# Antibody Fv variants against RanBP2

The target was the RanBD1 domain of the human E3 SUMO-protein ligase RanBP2.

Target sequence: YFEPVVPLPDLVEVSSGEENEQVVFSHRAKLYRYDKDVGQWKERGIGDIKILQNYDNKQVRIVMRRDQVLKLCANHRITPDMTLQNMKGTERVWLWTACDFADGERKVEHLAVRFKLQDVADSFKKIFDEAKTAQEK

Starting Fv, numbered sequentially along each chain: VH: QITLKESGPTLVKPTQTLTLTCTVSGFSLTSNDVNWIRQPPGKALEWLGVIWGNGGTFYNAAFMSRLTITKDNSKNQVVLTMNNMDPVDTATYYCARTMIPQLEFTNDYWGQGTLVTVSS VL: DIQMTQSPSSLSASVGDRVTITCKASQDDMGTVAWYQQKPGKAPKLLIYDELVRFTGVPDRFSGSGYGTDFTFTISSLQPEDIATYFCQQYLNGVITFGQGTKLEIK

Folding the sequences together gives this model.
């Protein structure tokens, strides 16, 4: 008989590649993707949306994983040309366009994120803009 | 002056097909969405489905096998067709407009409703 | 498969009282929540959308709040014209789901 040694959970940790990044924003949110075939916004995922800054090169990206299963629903760099915009007539929502890799291939997506608290939505915008500006240097 | 008004038969026999018409005024069906919702006497509201400005539809899974929503944009009419009516389908039927903006789908304007009784 | 459980089913209160009605979602799916007023024999009227925003023309005594799975509708000072049935609604991924309703009576 062999005693099972509980292996270190390294494969679970490295699933994202986030170990060399600082979490500068993290909060629960709902992500939507515009489905142009139907002409409607559709849920893409619920979980913690994060802004991560790479310790070495200071590049920033948005990463979001769905609750429980931890499958990616957002993964893209914050580029200098990205702008968060309000959706007319809504609160606590930001819109943007990104070349996203969450599905394992590059796709241009029109994204919206909704937060339950206005303060959190404001913080996301502030940190997004600061990260974008710092990256431009 | 946004209005919606339901019309059609008030009595239907079991197994028959119900057809209701919602006539709208004050907005365009090409740029607005219309829902059908029913309320059995003394019971909760039940959402049946929606027809979007572009003509697409989306139905409550519990009703989708016997439910069809269509419209005529030029006549300002949205039509509900429900097959194989049963006495449990007795309810007041409402049409209602979806409120904009796009992430929040609530119903800002409702018709007065029409009671449909299903009995022999 | 989201269900909205509304409580209480009925409530009796005096003019001037603070009234609170709750809805509970079966899961925290971050759907949007709205509140409606339905007077006897009339169609529902929208009061609150997006959990906390008053619809046009709605008096400020009506308010909403919510976090997670728990959503609250409040009338800060009950008026005689507020006799009605109140119910919540959730929108999630194209589907509209209604609570069972709360019948409000004035003593």
């Amino acid at each position: 008989y062999f005693e099972p040694v509980v292996p270190l959970p390294d494969l679970v940790e490295v699933s994202s590649g986030e170990e060399n990044e600082q979490v500068v924003f993290s909060h629960r949110a709902k992500l939507y993707r515009y489905d142009k075939d139907v002409g409607q916004w559709k849920e893409r995922g619920i979980g913690d949306i994060k802004i991560l800054q790479n310790y070495d090169n200071k590049q920033v990206r948005i990463v979001m994983r769905r609750d429980q299963v931890l499958k990616l629903c957002a993964n893209h760099r914050i580029t200098p040309d990205m702008t968060l915009q309000n959706m007319k007539g809504t609160e606590r929502v930001w819109l943007w366009t990104a070349c996203d890799f969450a599905d394992g291939e590059r796709k241009v997506e029109h994204l919206a994120v909704r937060f339950k608290l206005q303060d959190v939505a404001d913080s996301f915008k502030k940190i997004f803009d600061e990260a974008k500006t710092a990256q431009e240097k | 002056q946004i209005t919606l008004k339901e019309s059609g038969p008030t009595l239907v026999k079991p197994t028959q097909t119900l057809t209701l018409t919602c006539t709208v005024s004050g907005f365009s069906l090409t740029s607005n969405d219309v829902n059908w919702i029913r309320q059995p006497p003394g019971k909760a509201l039940e959402w049946l489905g929606v027809i979007w400005g572009n003509g697409g539809t989306f139905y409550n899974a519990a009703f989708m096998s016997r439910l069809t929503i269509t419209k005529d944009n030029s006549k300002n009419q949205v039509v509900l067709t429900m097959n194989n009516m049963d006495p449990v389908d007795t309810a007041t039927y409402y049409c209602a407009r979806t409120m904009i903006p796009q992430l929040e789908f609530t119903n800002d304007y409702w018709g007065q409703g029409t009671l449909v009784t299903v009995s022999s | 498969d989201i269900q909205m459980t509304q409580s209480p089913s009925s409530l009796s209160a005096s003019v001037g009282d603070r009234v609170t009605i709750t809805c509970k979602a079966s899961q925290d799916d971050m759907g949007t929540v709205a509140w409606y007023q339905q007077k006897p024999g009339k169609a529902p009227k929208l009061l609150i959308y997006d959990e906390l925003v008053r619809f046009t023309g709605v008096p400020d005594r009506f308010s909403g709040s919510g976090y997670g799975t728990d959503f609250t509708f409040t009338i800060s000072s009950l008026q005689p014209e507020d006799i009605a049935t109140y119910f919540c609604q959730q929108y999630l991924n194209g589907v509209i789901t209604f609570g069972q309703g709360t019948k409000l009576e004035i003593k």

All structures and changes in binding described here were predicted, not measured.

## 1. Heavy-chain N54L

The candidate bearing heavy-chain N54L was predicted to engage the target more tightly than the starting design. In CDR-H2, asparagine had hydrogen-bonded to the backbone of target V38, whereas leucine packed against that valine, suggesting that this loop suited a nonpolar partner. The candidate became the working design.

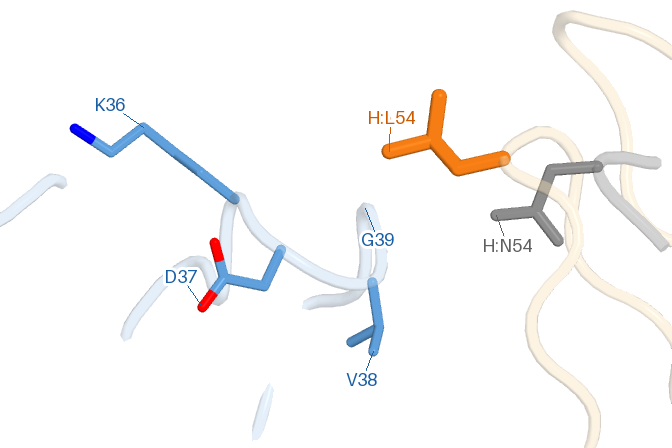
Heavy-chain N54L beside target K36, D37, V38 and G39, with the old side chain gray, the new one orange and target residues blue. In every panel, a dashed line is a polar contact in that particular model; the text counts only contacts that most of the models share.

## 2. Light-chain D29Q

With light-chain D29Q, the Fv bound with about the same predicted strength. Both CDR-L1 residues hydrogen-bonded to target K30 through their own backbone, which may explain why the charge was dispensable. The working design kept aspartate.

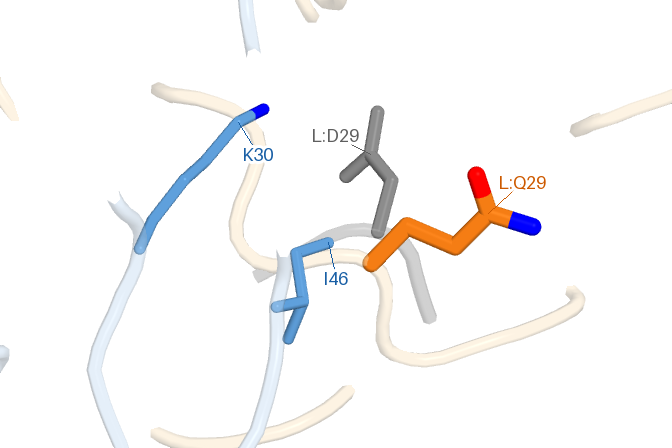
Light-chain D29Q beside target K30 and I46.

## 3. Heavy-chain E104D

When the Fv took on heavy-chain E104D, its predicted engagement was preserved. The CDR-H3 glutamate had formed a salt bridge with target K30 and a hydrogen bond with target Y32; the shorter aspartate held no lasting contact. New contacts between heavy-chain Q102 and target W41 may have compensated. The mutation was not kept.

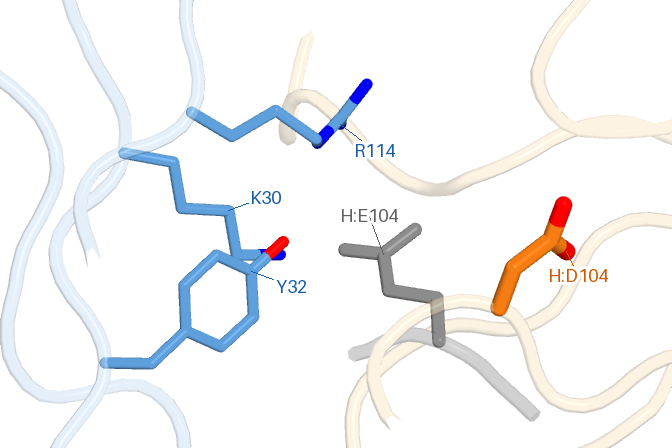
Heavy-chain E104D with target K30, Y32 and R114.

## 4. Heavy-chain P101E

Following heavy-chain P101E, the target was predicted to be bound slightly better than by the working design. The CDR-H3 proline had rested against target M87 and K88, while glutamate retained only the K88 contact. An acid near that lysine was plausibly favorable, although no salt bridge appeared in this model. The mutation was kept.

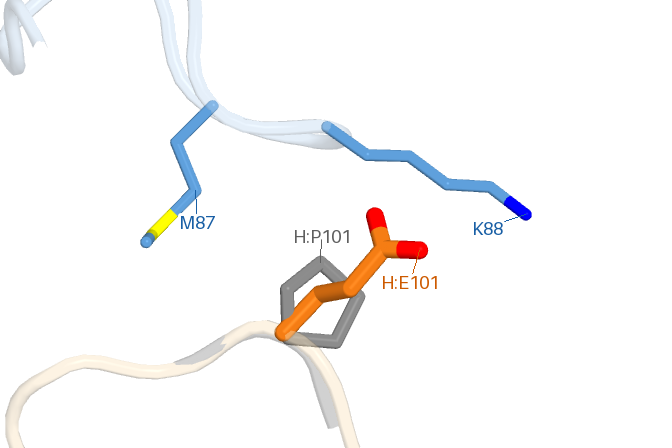
Heavy-chain P101E beside target M87 and K88.

## 5. Light-chain V53K

Predicted affinity with light-chain V53K showed a slight decline. The CDR-L2 valine had grazed target G89, and lysine hydrogen-bonded to its backbone. However, light-chain E51 lost its salt bridge to target R92, perhaps outweighing the new bond. The working design stayed unchanged.

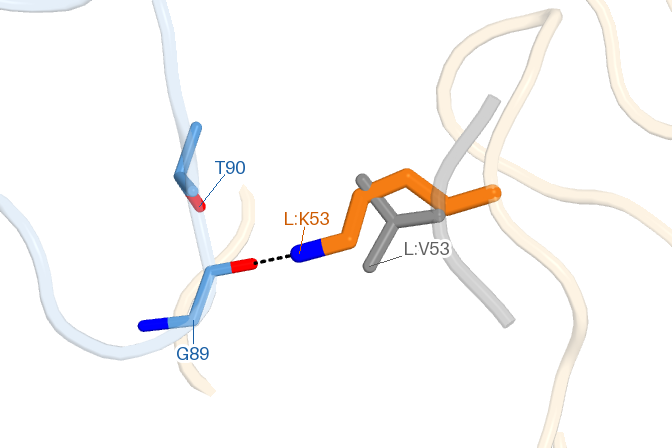
Light-chain V53K near target G89 and T90.

## 6. Heavy-chain E104Q and light-chain L52W

The candidate bearing heavy-chain E104Q and light-chain L52W was predicted to bind less tightly than the working design. Glutamine gave up the bonds to target K30 and Y32, while tryptophan lay against target R92, which leucine had only brushed. Heavy-chain L103 and light-chain M30 also lost some packing. Neither mutation could be blamed alone, and both were dropped.

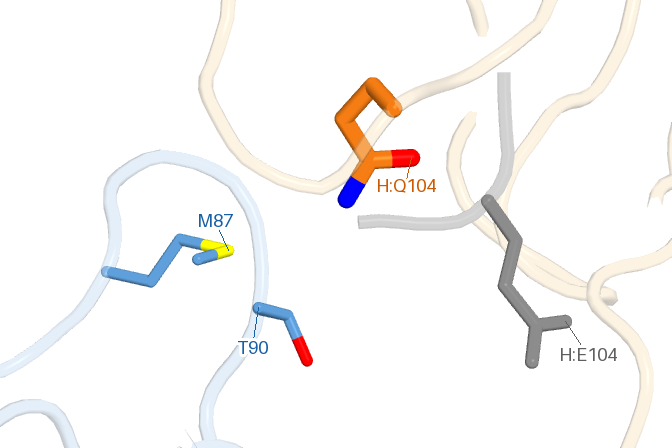
Heavy-chain E104Q near target M87 and T90, with the old binder superimposed on the new pose.

## 7. Light-chain L52E and L92S

Carrying light-chain L52E and L92S, the Fv bound with essentially unchanged predicted strength. Glutamate lost leucine's faint contact with target R92. In CDR-L3, serine turned a marginal contact with target K30 into a hydrogen bond, possibly worth little more than a bond to water. Neither mutation was kept.

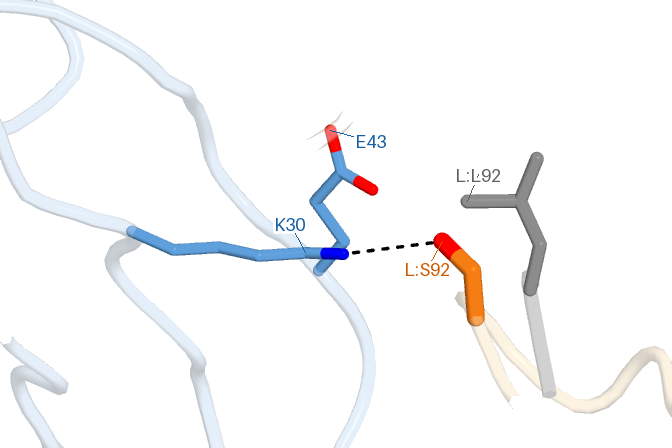
Light-chain L92S beside target K30 and E43.

## 8. Heavy-chain E104R and light-chain Y49N

When the Fv took on heavy-chain E104R and light-chain Y49N, its predicted engagement was impaired. Arginine lost the bonds to target K30 and Y32, and the framework asparagine lost tyrosine's slight touch on target G89. Repulsion between arginine and target K30 was plausible, but the two mutations were not separated. Both were dropped.

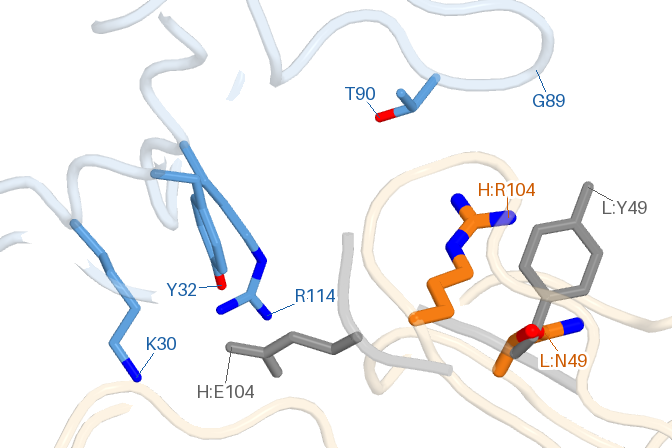
Heavy-chain E104R and light-chain Y49N with target K30, Y32, G89, T90 and R114.

## 9. Light-chain L52D

Following light-chain L52D, the target was predicted to be bound about as well as before. Aspartate formed a salt bridge with target R92, which leucine had scarcely reached. With acids already at light-chain positions 50 and 51, another may have added little. Leucine stayed.

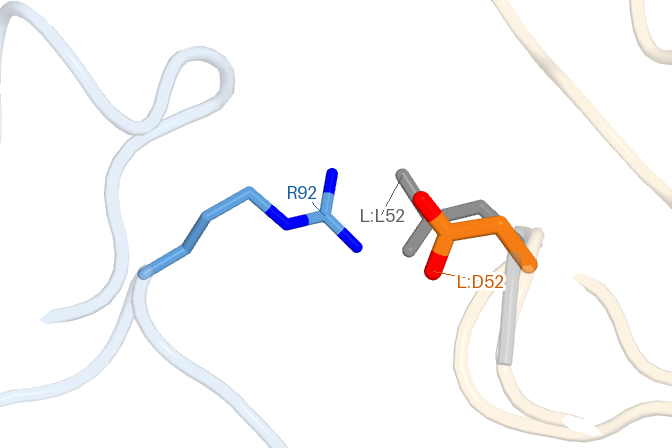
Light-chain L52D beside target R92.

## 10. Heavy-chain W52H

Computed affinity with heavy-chain W52H fell below that of the working design. The CDR-H2 tryptophan had packed against target V38 and Q40. Histidine contacted only Q40, gaining a hydrogen bond to it while heavy-chain D33 lost its own. The broader ring probably covered this surface better, and tryptophan stayed.

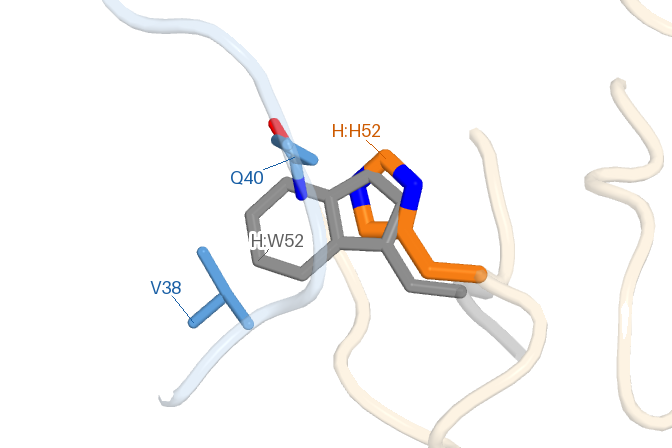
Heavy-chain W52H with target V38 and Q40.

## 11. Light-chain Y91S

The candidate bearing light-chain Y91S was predicted to bind about as tightly as the working design. This CDR-L3 position traded a glancing contact with target W41 for one with target E43, suggesting that the ring contributed little directly. The working design stayed unchanged.

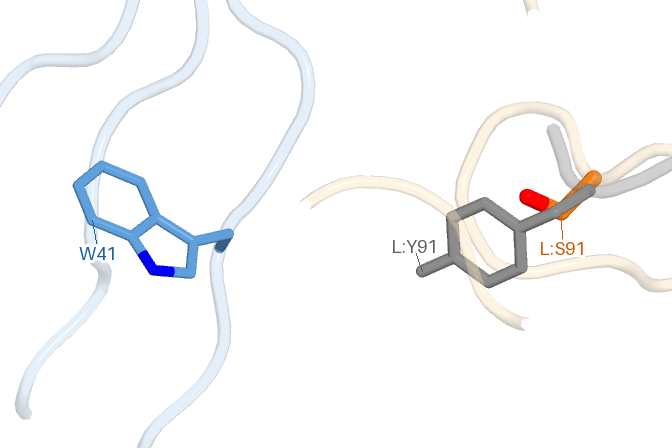
Light-chain Y91S near target W41.

## 12. Light-chain V53K and Y91S

With light-chain V53K and Y91S together, the Fv was predicted to bind slightly more strongly. Where valine had skimmed target G89, lysine now formed a salt bridge with target E91; serine again barely reached target E43. Neither mutation had helped alone, so the benefit apparently depended on the pairing, though the contacts did not show how. Both were kept.

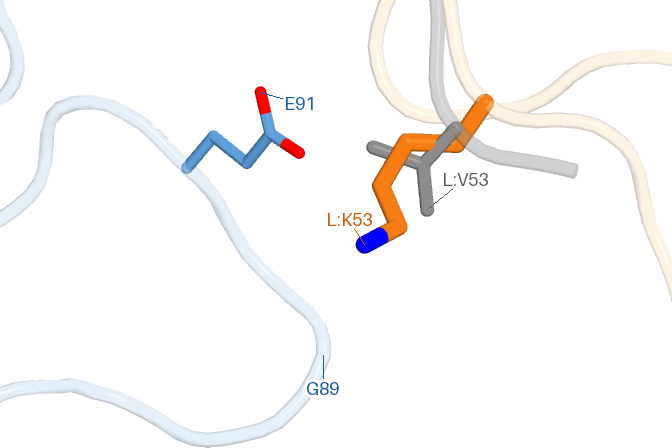
Light-chain V53K with target G89 and E91.

## 13. Heavy-chain E104V and light-chain K53H

When the Fv took on heavy-chain E104V and light-chain K53H, its modelled engagement was preserved. Valine gave up salt bridges to target K30 and R114 but removed an acid from beside target E43, possibly a balanced trade. Histidine replaced the salt bridge to target E91 with a hydrogen bond and packing. Neither mutation was kept.

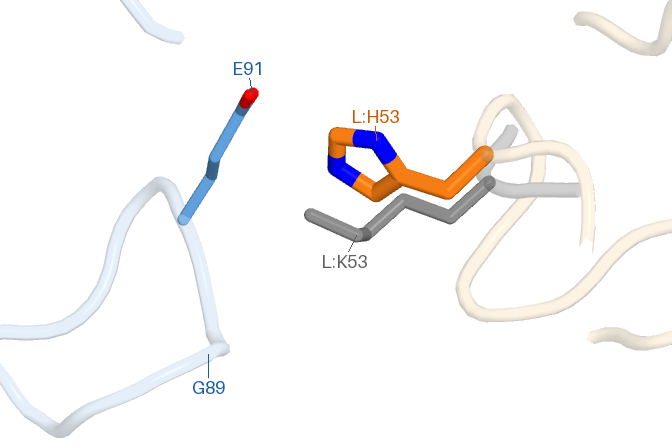
Light-chain K53H beside target G89 and E91.

## 14. Heavy-chain N107L and light-chain E51D

Following heavy-chain N107L and light-chain E51D, the target was predicted to be bound better. Glutamate had paired with target K116; aspartate paired with both K116 and R114, and light-chain D50 also reached target R114, although light-chain K53 lost its salt bridge. The shorter acid may have fitted this basic patch better. Heavy-chain position 107 made no stable target contact before or after, but an indirect contribution remained possible. Both mutations were kept.

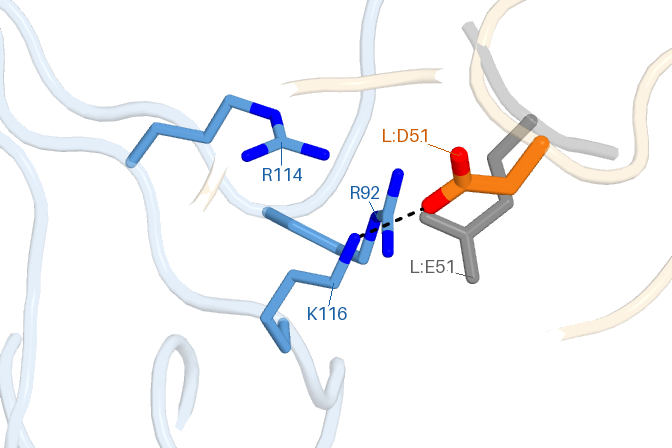
Light-chain E51D with target R92, R114 and K116.

## 15. Heavy-chain F105N and light-chain D51W

Predicted affinity with heavy-chain F105N and light-chain D51W showed a large decline. Phenylalanine had lightly touched target Q40 and W41, and aspartate had paired with target R114 and K116. The new complex could not be modelled reliably, so the loss of those salt bridges was only a possible cause. Both mutations were dropped.

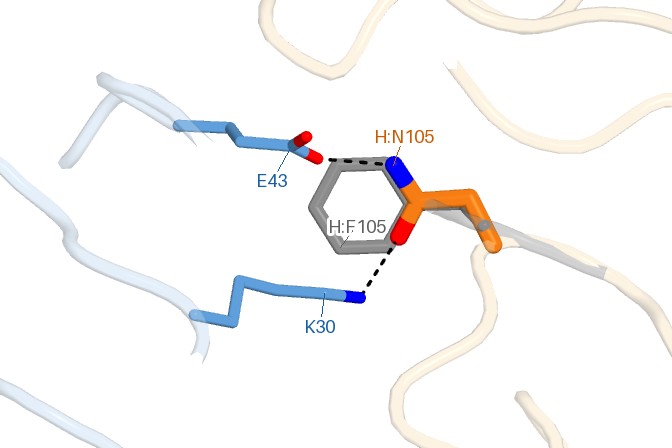
Heavy-chain F105N with target K30 and E43, with the old binder superimposed on the new pose.

## 16. Heavy-chain F105K

The candidate bearing heavy-chain F105K was predicted to bind slightly more tightly than the working design. In CDR-H3, lysine replaced phenylalanine's faint contacts with a hydrogen bond to target Q40. A flexible donor seemed to suit that polar amide better than a loosely placed ring. The mutation was kept.

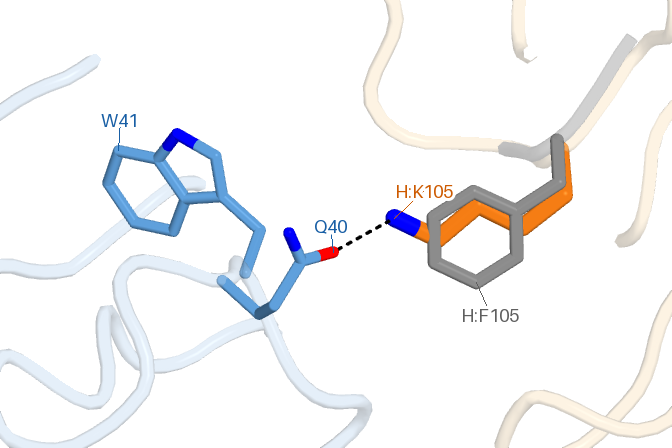
Heavy-chain F105K beside target Q40 and W41.

## 17. Heavy-chain E104Y

Carrying heavy-chain E104Y, the Fv bound with much the same computed strength. Tyrosine exchanged the bonds to target K30 and Y32 for a hydrogen bond to target T90 and packing against target R114, apparently an even trade. Glutamate stayed.

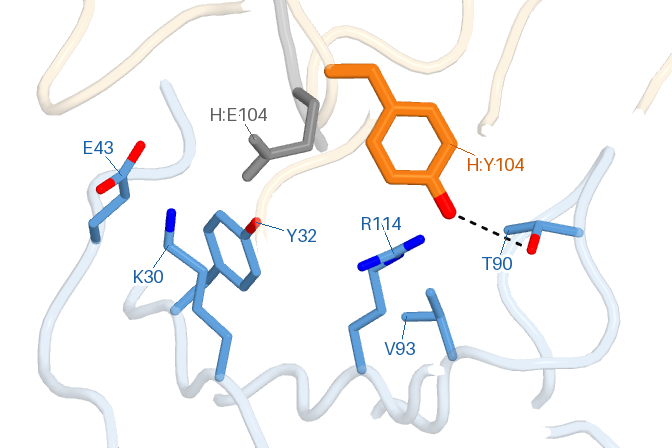
Heavy-chain E104Y among target K30, Y32, E43, T90, V93 and R114.

## 18. Light-chain D29T

When the Fv took on light-chain D29T, its predicted engagement was severely impaired. The backbone hydrogen bond to target K30 survived, so local contacts did not explain the result. Elsewhere, heavy-chain W52 shifted from target Q40 to K42, and heavy-chain L54 from target V38 and G39 to D37. Since glutamine had been tolerated, threonine's branching near the backbone may have disturbed the loop and the docking. Aspartate stayed.

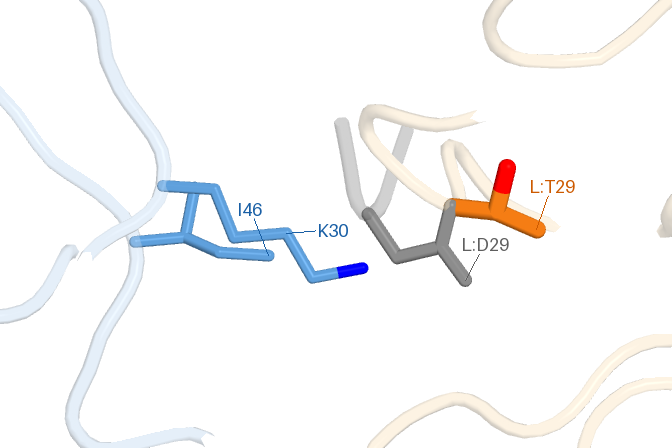
Light-chain D29T beside target K30 and I46.

## 19. Heavy-chain Q102T

Following heavy-chain Q102T, the target was predicted to be bound about as well as by the working design. The CDR-H3 glutamine had hydrogen-bonded to the backbone of target G89, whereas threonine only brushed target M87. New hydrogen bonds from light-chain D50 to target T90 and R92 may have offset the loss. Glutamine stayed.

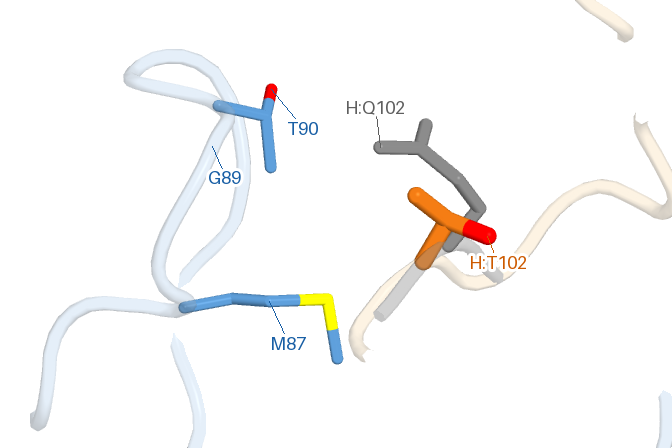
Heavy-chain Q102T near target M87, G89 and T90.

## The final design and the target's preferences

Candidate 16 ranked highest, with predicted binding far better than the starting design's. It carried heavy-chain N54L, P101E, F105K and N107L, and light-chain E51D, V53K and Y91S.

Final sequence: VH: QITLKESGPTLVKPTQTLTLTCTVSGFSLTSNDVNWIRQPPGKALEWLGVIWGLGGTFYNAAFMSRLTITKDNSKNQVVLTMNNMDPVDTATYYCARTMIEQLEKTLDYWGQGTLVTVSS VL: DIQMTQSPSSLSASVGDRVTITCKASQDDMGTVAWYQQKPGKAPKLLIYDDLKRFTGVPDRFSGSGYGTDFTFTISSLQPEDIATYFCQQSLNGVITFGQGTKLEIK

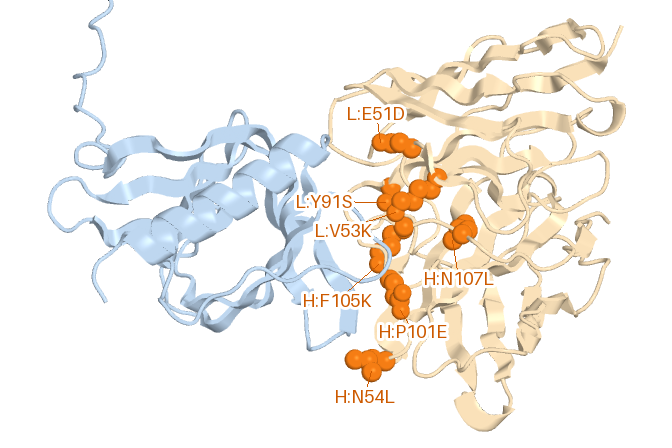
The whole final complex, with the target pale blue, the binder pale orange and side chains differing from the start as orange spheres.

The confidently modelled interface centered on two nonpolar residues, neither of which was varied. Heavy-chain L103 nestled among target Y32, W41, M87, V93 and A112, while light-chain M30 lay against target R28, A29, K30, I46 and K116, within a CDR-L1 stretch held by backbone hydrogen bonds.

Around these, the predictions favored a broad aromatic at heavy-chain 52 and a nonpolar side chain at heavy-chain 54, both against target V38. They slightly favored an acid at heavy-chain 101 near target K88 and a hydrogen-bond donor at heavy-chain 105 near target Q40. Short acids at light-chain 50 and 51 complemented target R92, R114 and K116, and lysine at light-chain 53 lay beside target E91, although the mutations at 51 and 53 were seen to help only in paired changes.

Heavy-chain 104 tolerated several side chains without gain, and an added polar contact did not guarantee better predicted binding. The predictions argued against threonine at light-chain 29 and histidine at heavy-chain 52 and, less certainly because other mutations accompanied them, against tryptophan at light-chain 51 or 52 and arginine or glutamine at heavy-chain 104.